User: How can a nanobody grip a mostly helical site where greasy side chains lie among charged ones? The target is a DUF6877 domain-containing protein.

Target: MKQLSIEDINLDMIPIKVLQDVDKRISDWRSMGGKDSDPYIQQQLRYLKRVELMANNAADTITYF

Starting nanobody: QLQLVESGGGLVQPGGSLRLSCEASGFTNIILLMGWYRQAPGKQRELVAFITYLSFTKYADSVKGRFTISRDNAKNTVYLQMNSLRPEDTAIYYCATKGANSGGGYRDFDYWGKGTPVTVSS

The predicted pose of the binder on its target:
């Protein structure tokens, strides 16, 4: 998959602190005239996806024994 | 207590504009999705637009270019600017939200407003 849409990311899995940081980065980018089609936005979406996958992996390794 | 308070509906001439607002209160987590649905008499409720916490937007094809959704994360408020209104936009417009950690799929909205009527008629 070469490009991500926001729909590809389960925002429920993203820590609030990370969402707030990415919100700031994207908001700043837009305020400077940046577009959502820019590579910087794809970088942010890929970062969110990595965070989601890390959260899934942490949940998978928790056991009660 | 969770509440969605809608405003801005009314009667307008074709070609006119309306701005809907919906303020969400009582949420303890961030609101991941905020959106607008509409239902005309005899029709199924349909998505008009939604906006994510990160301000990515989606629009129904029938409203693209005429409607603009926006949100104010500090106020937990979503807006729908409706321009170039047509008689077929006549409907009850419902605000909807999805809170964080609420489960369900993408677009599984948890909370709904009571609706604000919009009539586009000469």
């Amino acid at each position: 998959m070469k490009q991500l849409s926001i729909e590809d990311i389960n925002l429920d899995m993203i820590p609030i602190k990370v969402l707030q940081d990415v919100d700031k980065r994207i908001s700043d980018w837009r305020s400077m005239g940046g577009k959502d089609s820019d590579p910087y936005i794809q970088q942010q979406l890929r970062y969110l996806k990595r965070v989601e996958l890390m959260a899934n992996n942490a949940a998978d390794t928790i056991t009660y024994f | 207590q969770l509440q969605l308070v809608e405003s801005g509906g009314g009667l307008v001439q074709p070609g006119g504009s309306l701005r809907l607002s919906c303020e969400a209160s009582g949420f303890t987590n961030i609101i991941l999705l905020m959106g607008w649905y509409r239902q005309a008499p005899g029709k199924q409720r349909e998505l008009v637009a939604f906006i994510t916490y990160l301000s990515f937007t989606k629009y129904a094809d029938s409203v693209k270019g005429r409607f603009t959704i926006s949100r104010d994360n500090a106020k937990n408020t979503v807006y729908l600017q409706m321009n170039s209104l047509r008689p077929e936009d006549t409907a009850i417009y419902y605000c909807a939200t999805k809170g964080a950690n609420s489960g369900g799929g993408y677009r599984d909205f948890d909370y709904w407003g009571k609706g604000t009527p919009v009539t586009v008629s000469s």

Model: It has to cover the hydrophobic surface while leaving the charges with water or polar partners. All structures and effects here are computed, not measured. Numbering is sequential along each chain, without an antibody scheme. Each variant is compared with the reference, the best design so far.

User: My colleague thinks F to N at position 50, in CDR2, weakens binding. Is that true?

Model: No, predicted binding is stronger, and N50 joins the reference. F50 only grazes target E7 and N50 makes no lasting contact, so the contacts don't explain the gain.

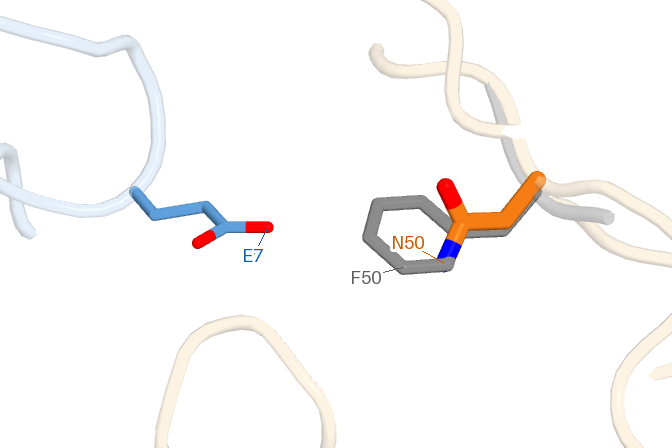
F to N at position 50 near target E7, with the old side chain gray, the new one orange and target residues blue. Throughout, dashed lines are the polar contacts of just the one model drawn; only those that persist from model to model count as bonds in the text.

User: How would you describe the impact of N to G at position 101, in CDR3?

Model: Negligible, by prediction, so N101 stays. It brushes target D12, while glycine hydrogen-bonds to D12 through its backbone without a net benefit.

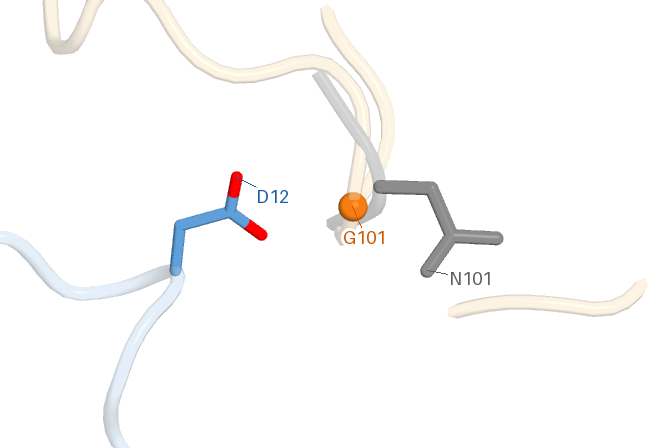
N to G at position 101, with target D12.

User: Is binding preserved, improved or reduced by Y to H at position 53 with F to S at position 56?

Model: Greatly reduced, in the model. In the reference's CDR2, Y53 lies against target L19 and D23, and F56 against I6, I26, D36, I41 and L45. The variant has no reliable placement. Lost hydrophobic coverage is a plausible cause, but the blame cannot be divided.

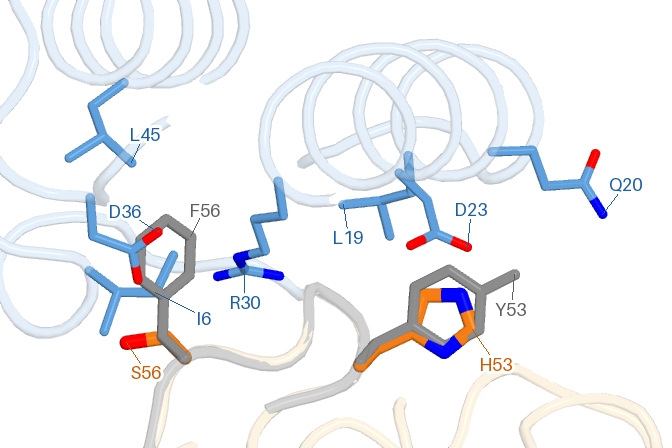
Y to H at position 53 and F to S at position 56, overlaid on the reference pose, with target I6, L19, D23 and L45.

User: Say what T to I at position 52 does to the interaction.

Model: It loosens the predicted interaction sharply. T52, in CDR2, rests on target I6, whereas the isoleucine variant finds no convincing fit. Perhaps the larger nonpolar branch is hard to accommodate, even beside a hydrophobic partner.

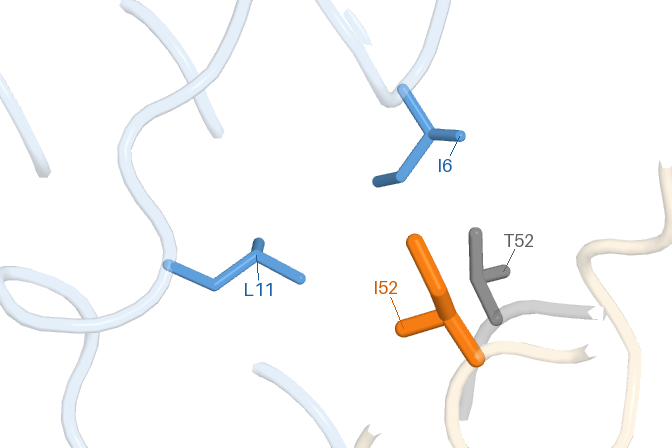
T to I at position 52, with target I6 and L11.

User: Good or bad for binding: R to H at position 107?

Model: Neither, as computed, and R107 stays. Neither side chain at this CDR3 position steadily touches the target.

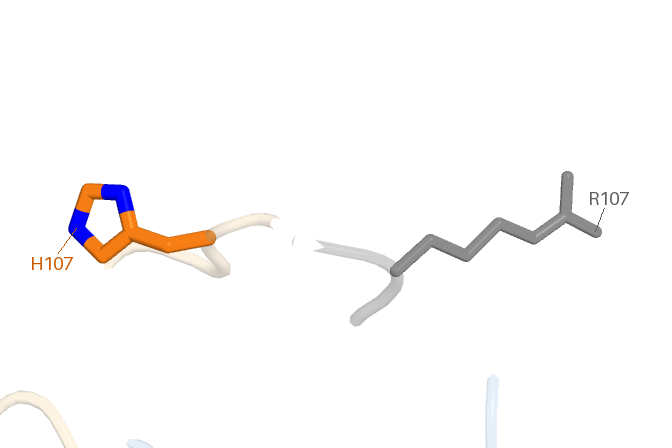
R to H at position 107, with the old binder overlaid on the new pose.

User: My colleague expects poorer binding from S to Y at position 55. Do you agree?

Model: Yes, predicted binding is weaker. The backbone of S55 hydrogen-bonds to target R30, while tyrosine loses that bond and only skims D23 and R30. Its bulk may hold this part of CDR2 away from the arginine.

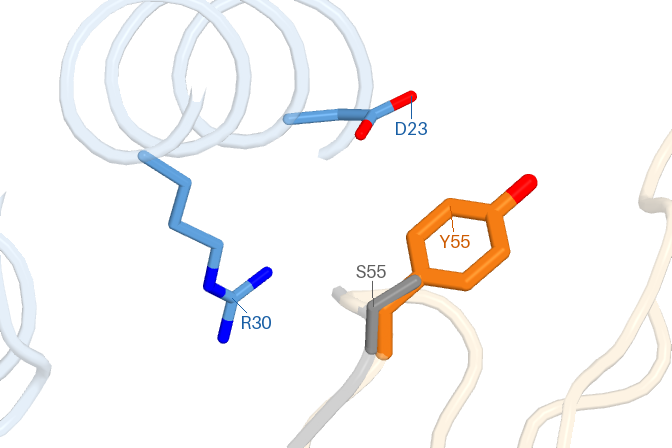
S to Y at position 55, with target D23 and R30.

User: What is the impact of L to S at position 54?

Model: Strongly negative, by prediction. L54 sits against target V22 and D23, and its backbone bonds to R30. With serine, no dependable pose emerges. Serine offers the same backbone groups, which suggests that leucine's nonpolar bulk helps seat CDR2.

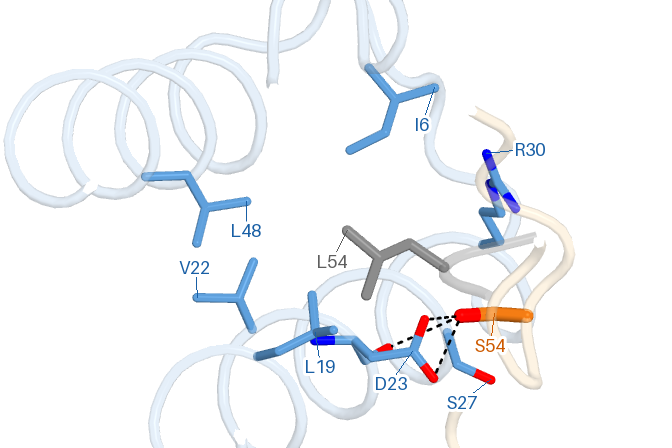
L to S at position 54, with target V22, D23 and R30.

User: Does binding hold, improve or fall with Y to I at position 53 and S to T at position 55?

Model: It falls steeply in the model. The reference has Y53 on target L19 and D23 and S55 bonded to R30, but the variant cannot be placed reliably. Two beta-branched residues might strain the loop, although neither is tested alone.

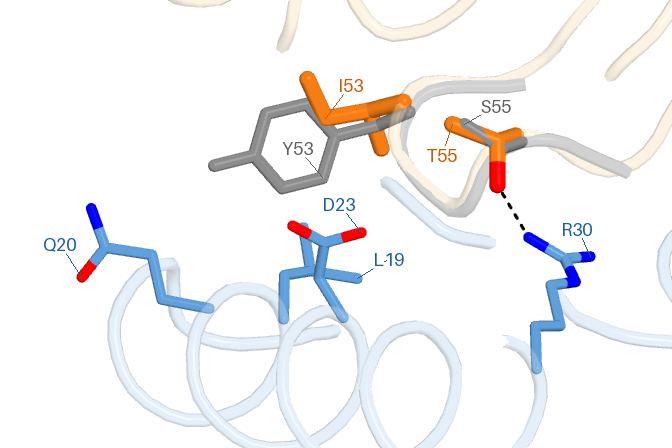
Y to I at position 53 and S to T at position 55, with target L19, D23 and R30.

User: What do L to N at position 32, in CDR1, and F to W at position 56 do together?

Model: They loosen the predicted interaction. L32 touches target L11 and D12, and asparagine keeps only L11. Tryptophan keeps target I41 and L45 but loses I6, I26 and D36, so the bigger ring may fit less well. Binder I30 gains target L11 and L19, and binder Y53 trades D23 for L11. Either edit could be responsible for the decline.

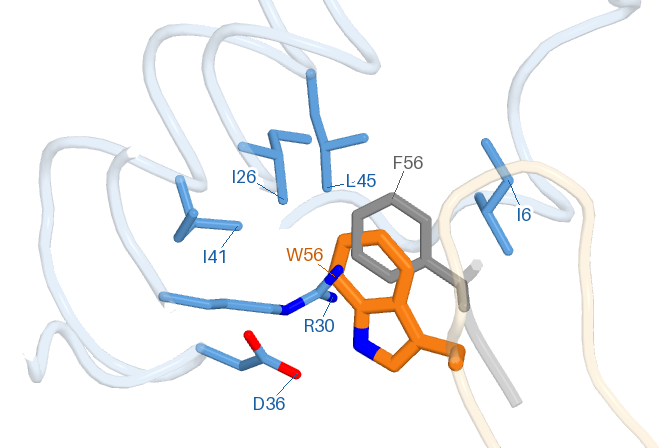
F to W at position 56, with target I6, I26, I41 and L45.

User: Is S to F at position 102 good or bad?

Model: Neither, by prediction, so S102 stays. This CDR3 serine grazes target D12, and the added ring finds no steady partner.

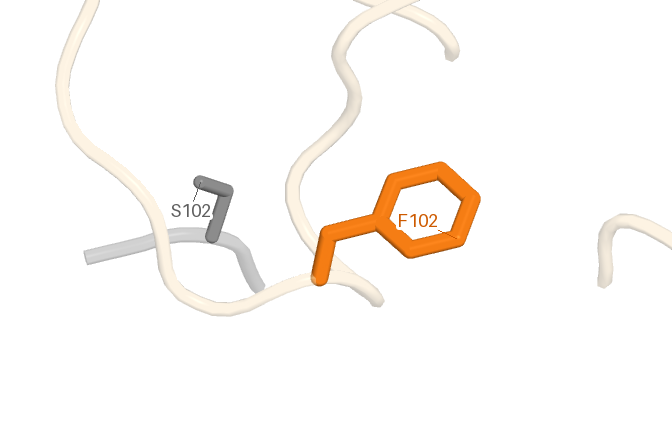
S to F at position 102.

User: My colleague suspects that L to Q at position 54 with Y to V at position 106 weakens binding. Does it?

Model: Yes, predicted binding is far weaker, with no trustworthy pose. In the reference, L54 meets target V22, D23 and R30, and Y106 in CDR3 leans on I6 and E7. As with serine, a polar residue may suit position 54 poorly, but losing the tyrosine could also contribute.

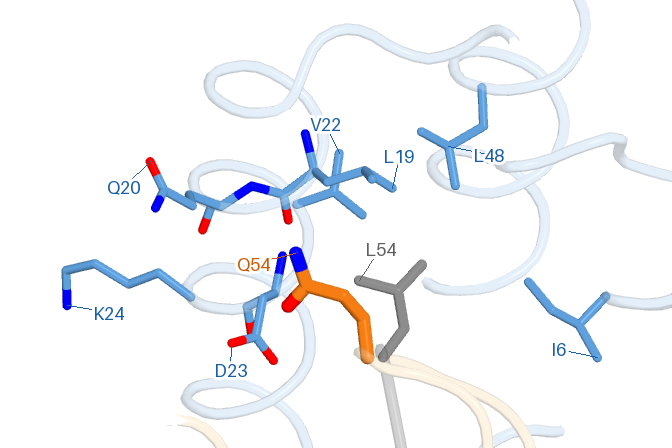
L to Q at position 54, overlaid on the reference pose, with target L19, V22 and D23.

User: How would you rate F to G at position 56?

Model: Strongly negative, as modelled, and the binder has no convincing placement. Glycine removes the ring that spans target I6, I26, D36, I41 and L45. This lone edit points to F56 as an anchor, though extra loop flexibility may also hurt.

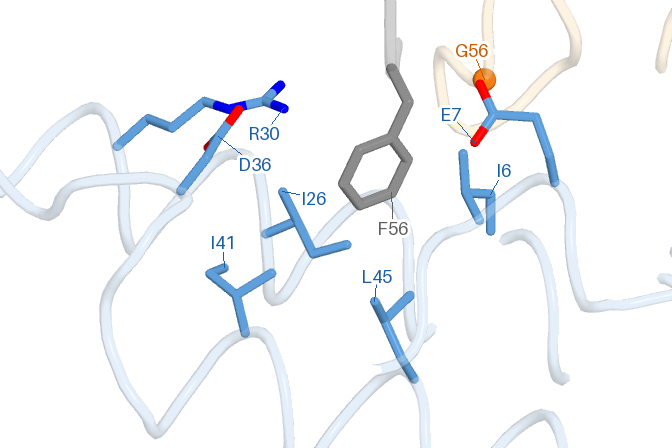
F to G at position 56, with target I6, I26, I41 and L45.

User: Is binding preserved, improved or reduced after A to R at position 100, in CDR3?

Model: Improved, by prediction, and R100 joins N50 in the reference. Alanine hardly reaches target D12. Arginine lies against it and hydrogen-bonds to the backbone of L11, D12 and I14, while binder I30 loses target I16. The gain probably comes from a long side chain delivering donors to exposed carbonyls.

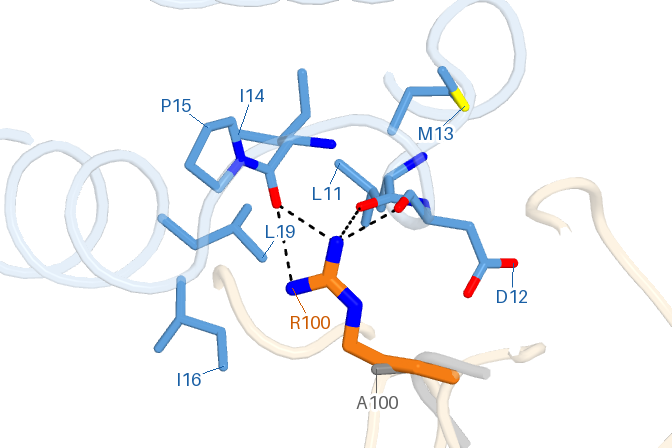
A to R at position 100, with target L11, D12 and I14.

User: Say what S to Y at position 55 with Y to F at position 106 does.

Model: It loosens the computed interaction. Y55 again loses the bond to target R30, only brushing it and D23. In this reference, Y106 bonds to the backbone of target I9 and touches N10 and L11, whereas phenylalanine, lacking the hydroxyl, holds no steady contact. Binder Y53 and framework N73 also let go of target D23. Since Y55 hurts alone, the hydroxyl's share is uncertain.

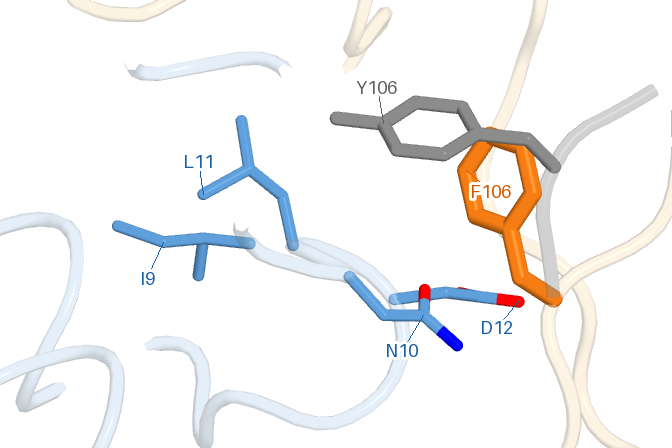
Y to F at position 106, with target I9, N10 and L11.

User: Good or bad: F to V at position 56?

Model: Very bad, by prediction. F56 here contacts target I6, I26, I41 and L45, and the valine variant has no reliable pose. Hydrophobicity alone seems insufficient without the ring's reach and shape.

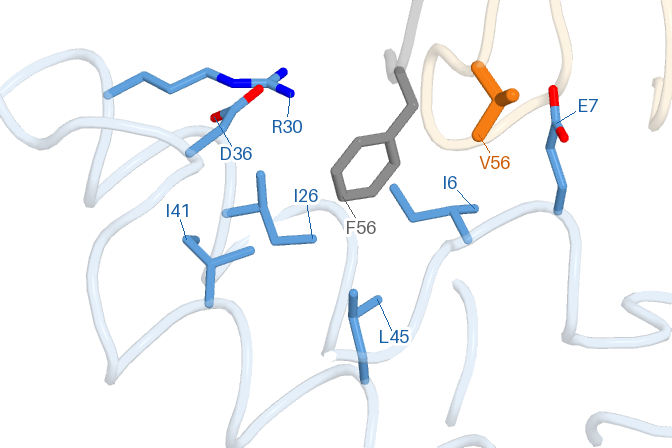
F to V at position 56, with target I6, I26, I41 and L45.

User: My colleague thinks L to Y at position 32 with T to D at position 52 binds more poorly. Your opinion?

Model: No, predicted binding is stronger, and both edits enter the reference. Where L32 touches target L11 and D12, Y32 lies against I6, E7 and L11 and hydrogen-bonds to the backbone of I9 and L11. D52, like threonine, rests on target I6.

The pose shifts too. Binder N29 now touches and bonds to target D12, and I30 gains target L11, while binder Y53, L54 and F56 lose target D23, V22 and I6, respectively. Tyrosine's pairing of ring and hydroxyl is an attractive explanation, but neither edit is isolated.

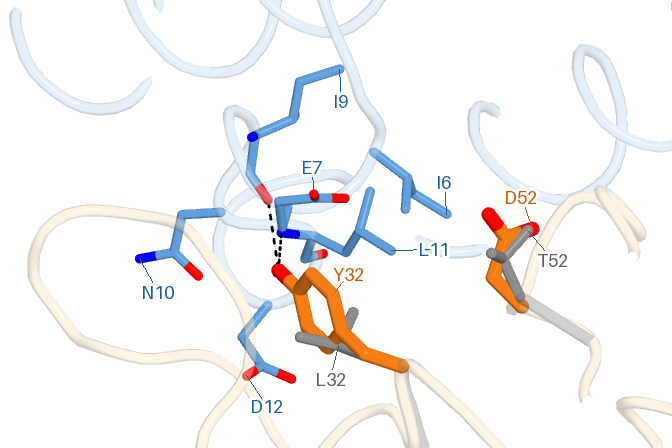
L to Y at position 32 and T to D at position 52, with the old binder overlaid on the new pose beside target I6, E7, I9 and L11.

User: Which design is best overall?

Model: The one carrying Y32, N50, D52 and R100. It is predicted to bind far better than the start, with a confidently modelled interface.

Its sequence: QLQLVESGGGLVQPGGSLRLSCEASGFTNIIYLMGWYRQAPGKQRELVANIDYLSFTKYADSVKGRFTISRDNAKNTVYLQMNSLRPEDTAIYYCATKGRNSGGGYRDFDYWGKGTPVTVSS

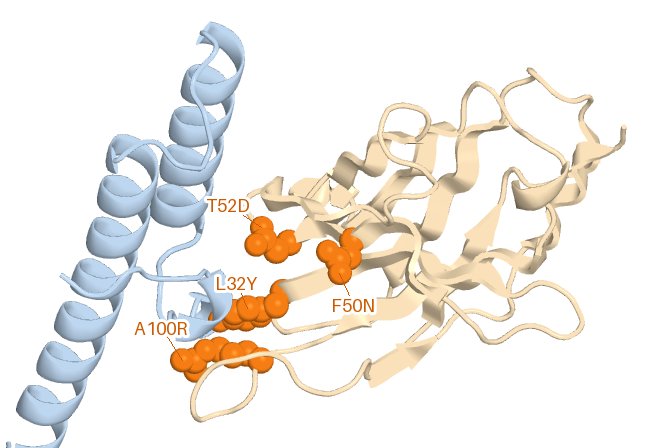
The final complex, with the target pale blue, the binder pale orange and side chains that differ from the start as orange spheres.

User: What does this target want from a binder?

Model: The predictions favor large, well-fitted hydrophobic side chains in CDR2. In the final pose, Y53 covers target L11 and L19, L54 meets I6, D23 and I26, and F56 meets D36 and I41. The backbones of L54 and the small S55 hold target R30.

They also favor hydrogen-bonding groups along the target stretch from E7 to D12. Binder Y32 bonds to the backbone of I9 and L11, and R100 now to that of E7 and I9, despite lying near the like charge of target K49. Binder Y106 bonds to E7, while N29 and the I30 backbone engage D12.

They disfavor shrinking F56, making L54 polar, or placing tyrosine at 55 or isoleucine at 52. The edits tried at 101, 102 and 107 make little predicted difference.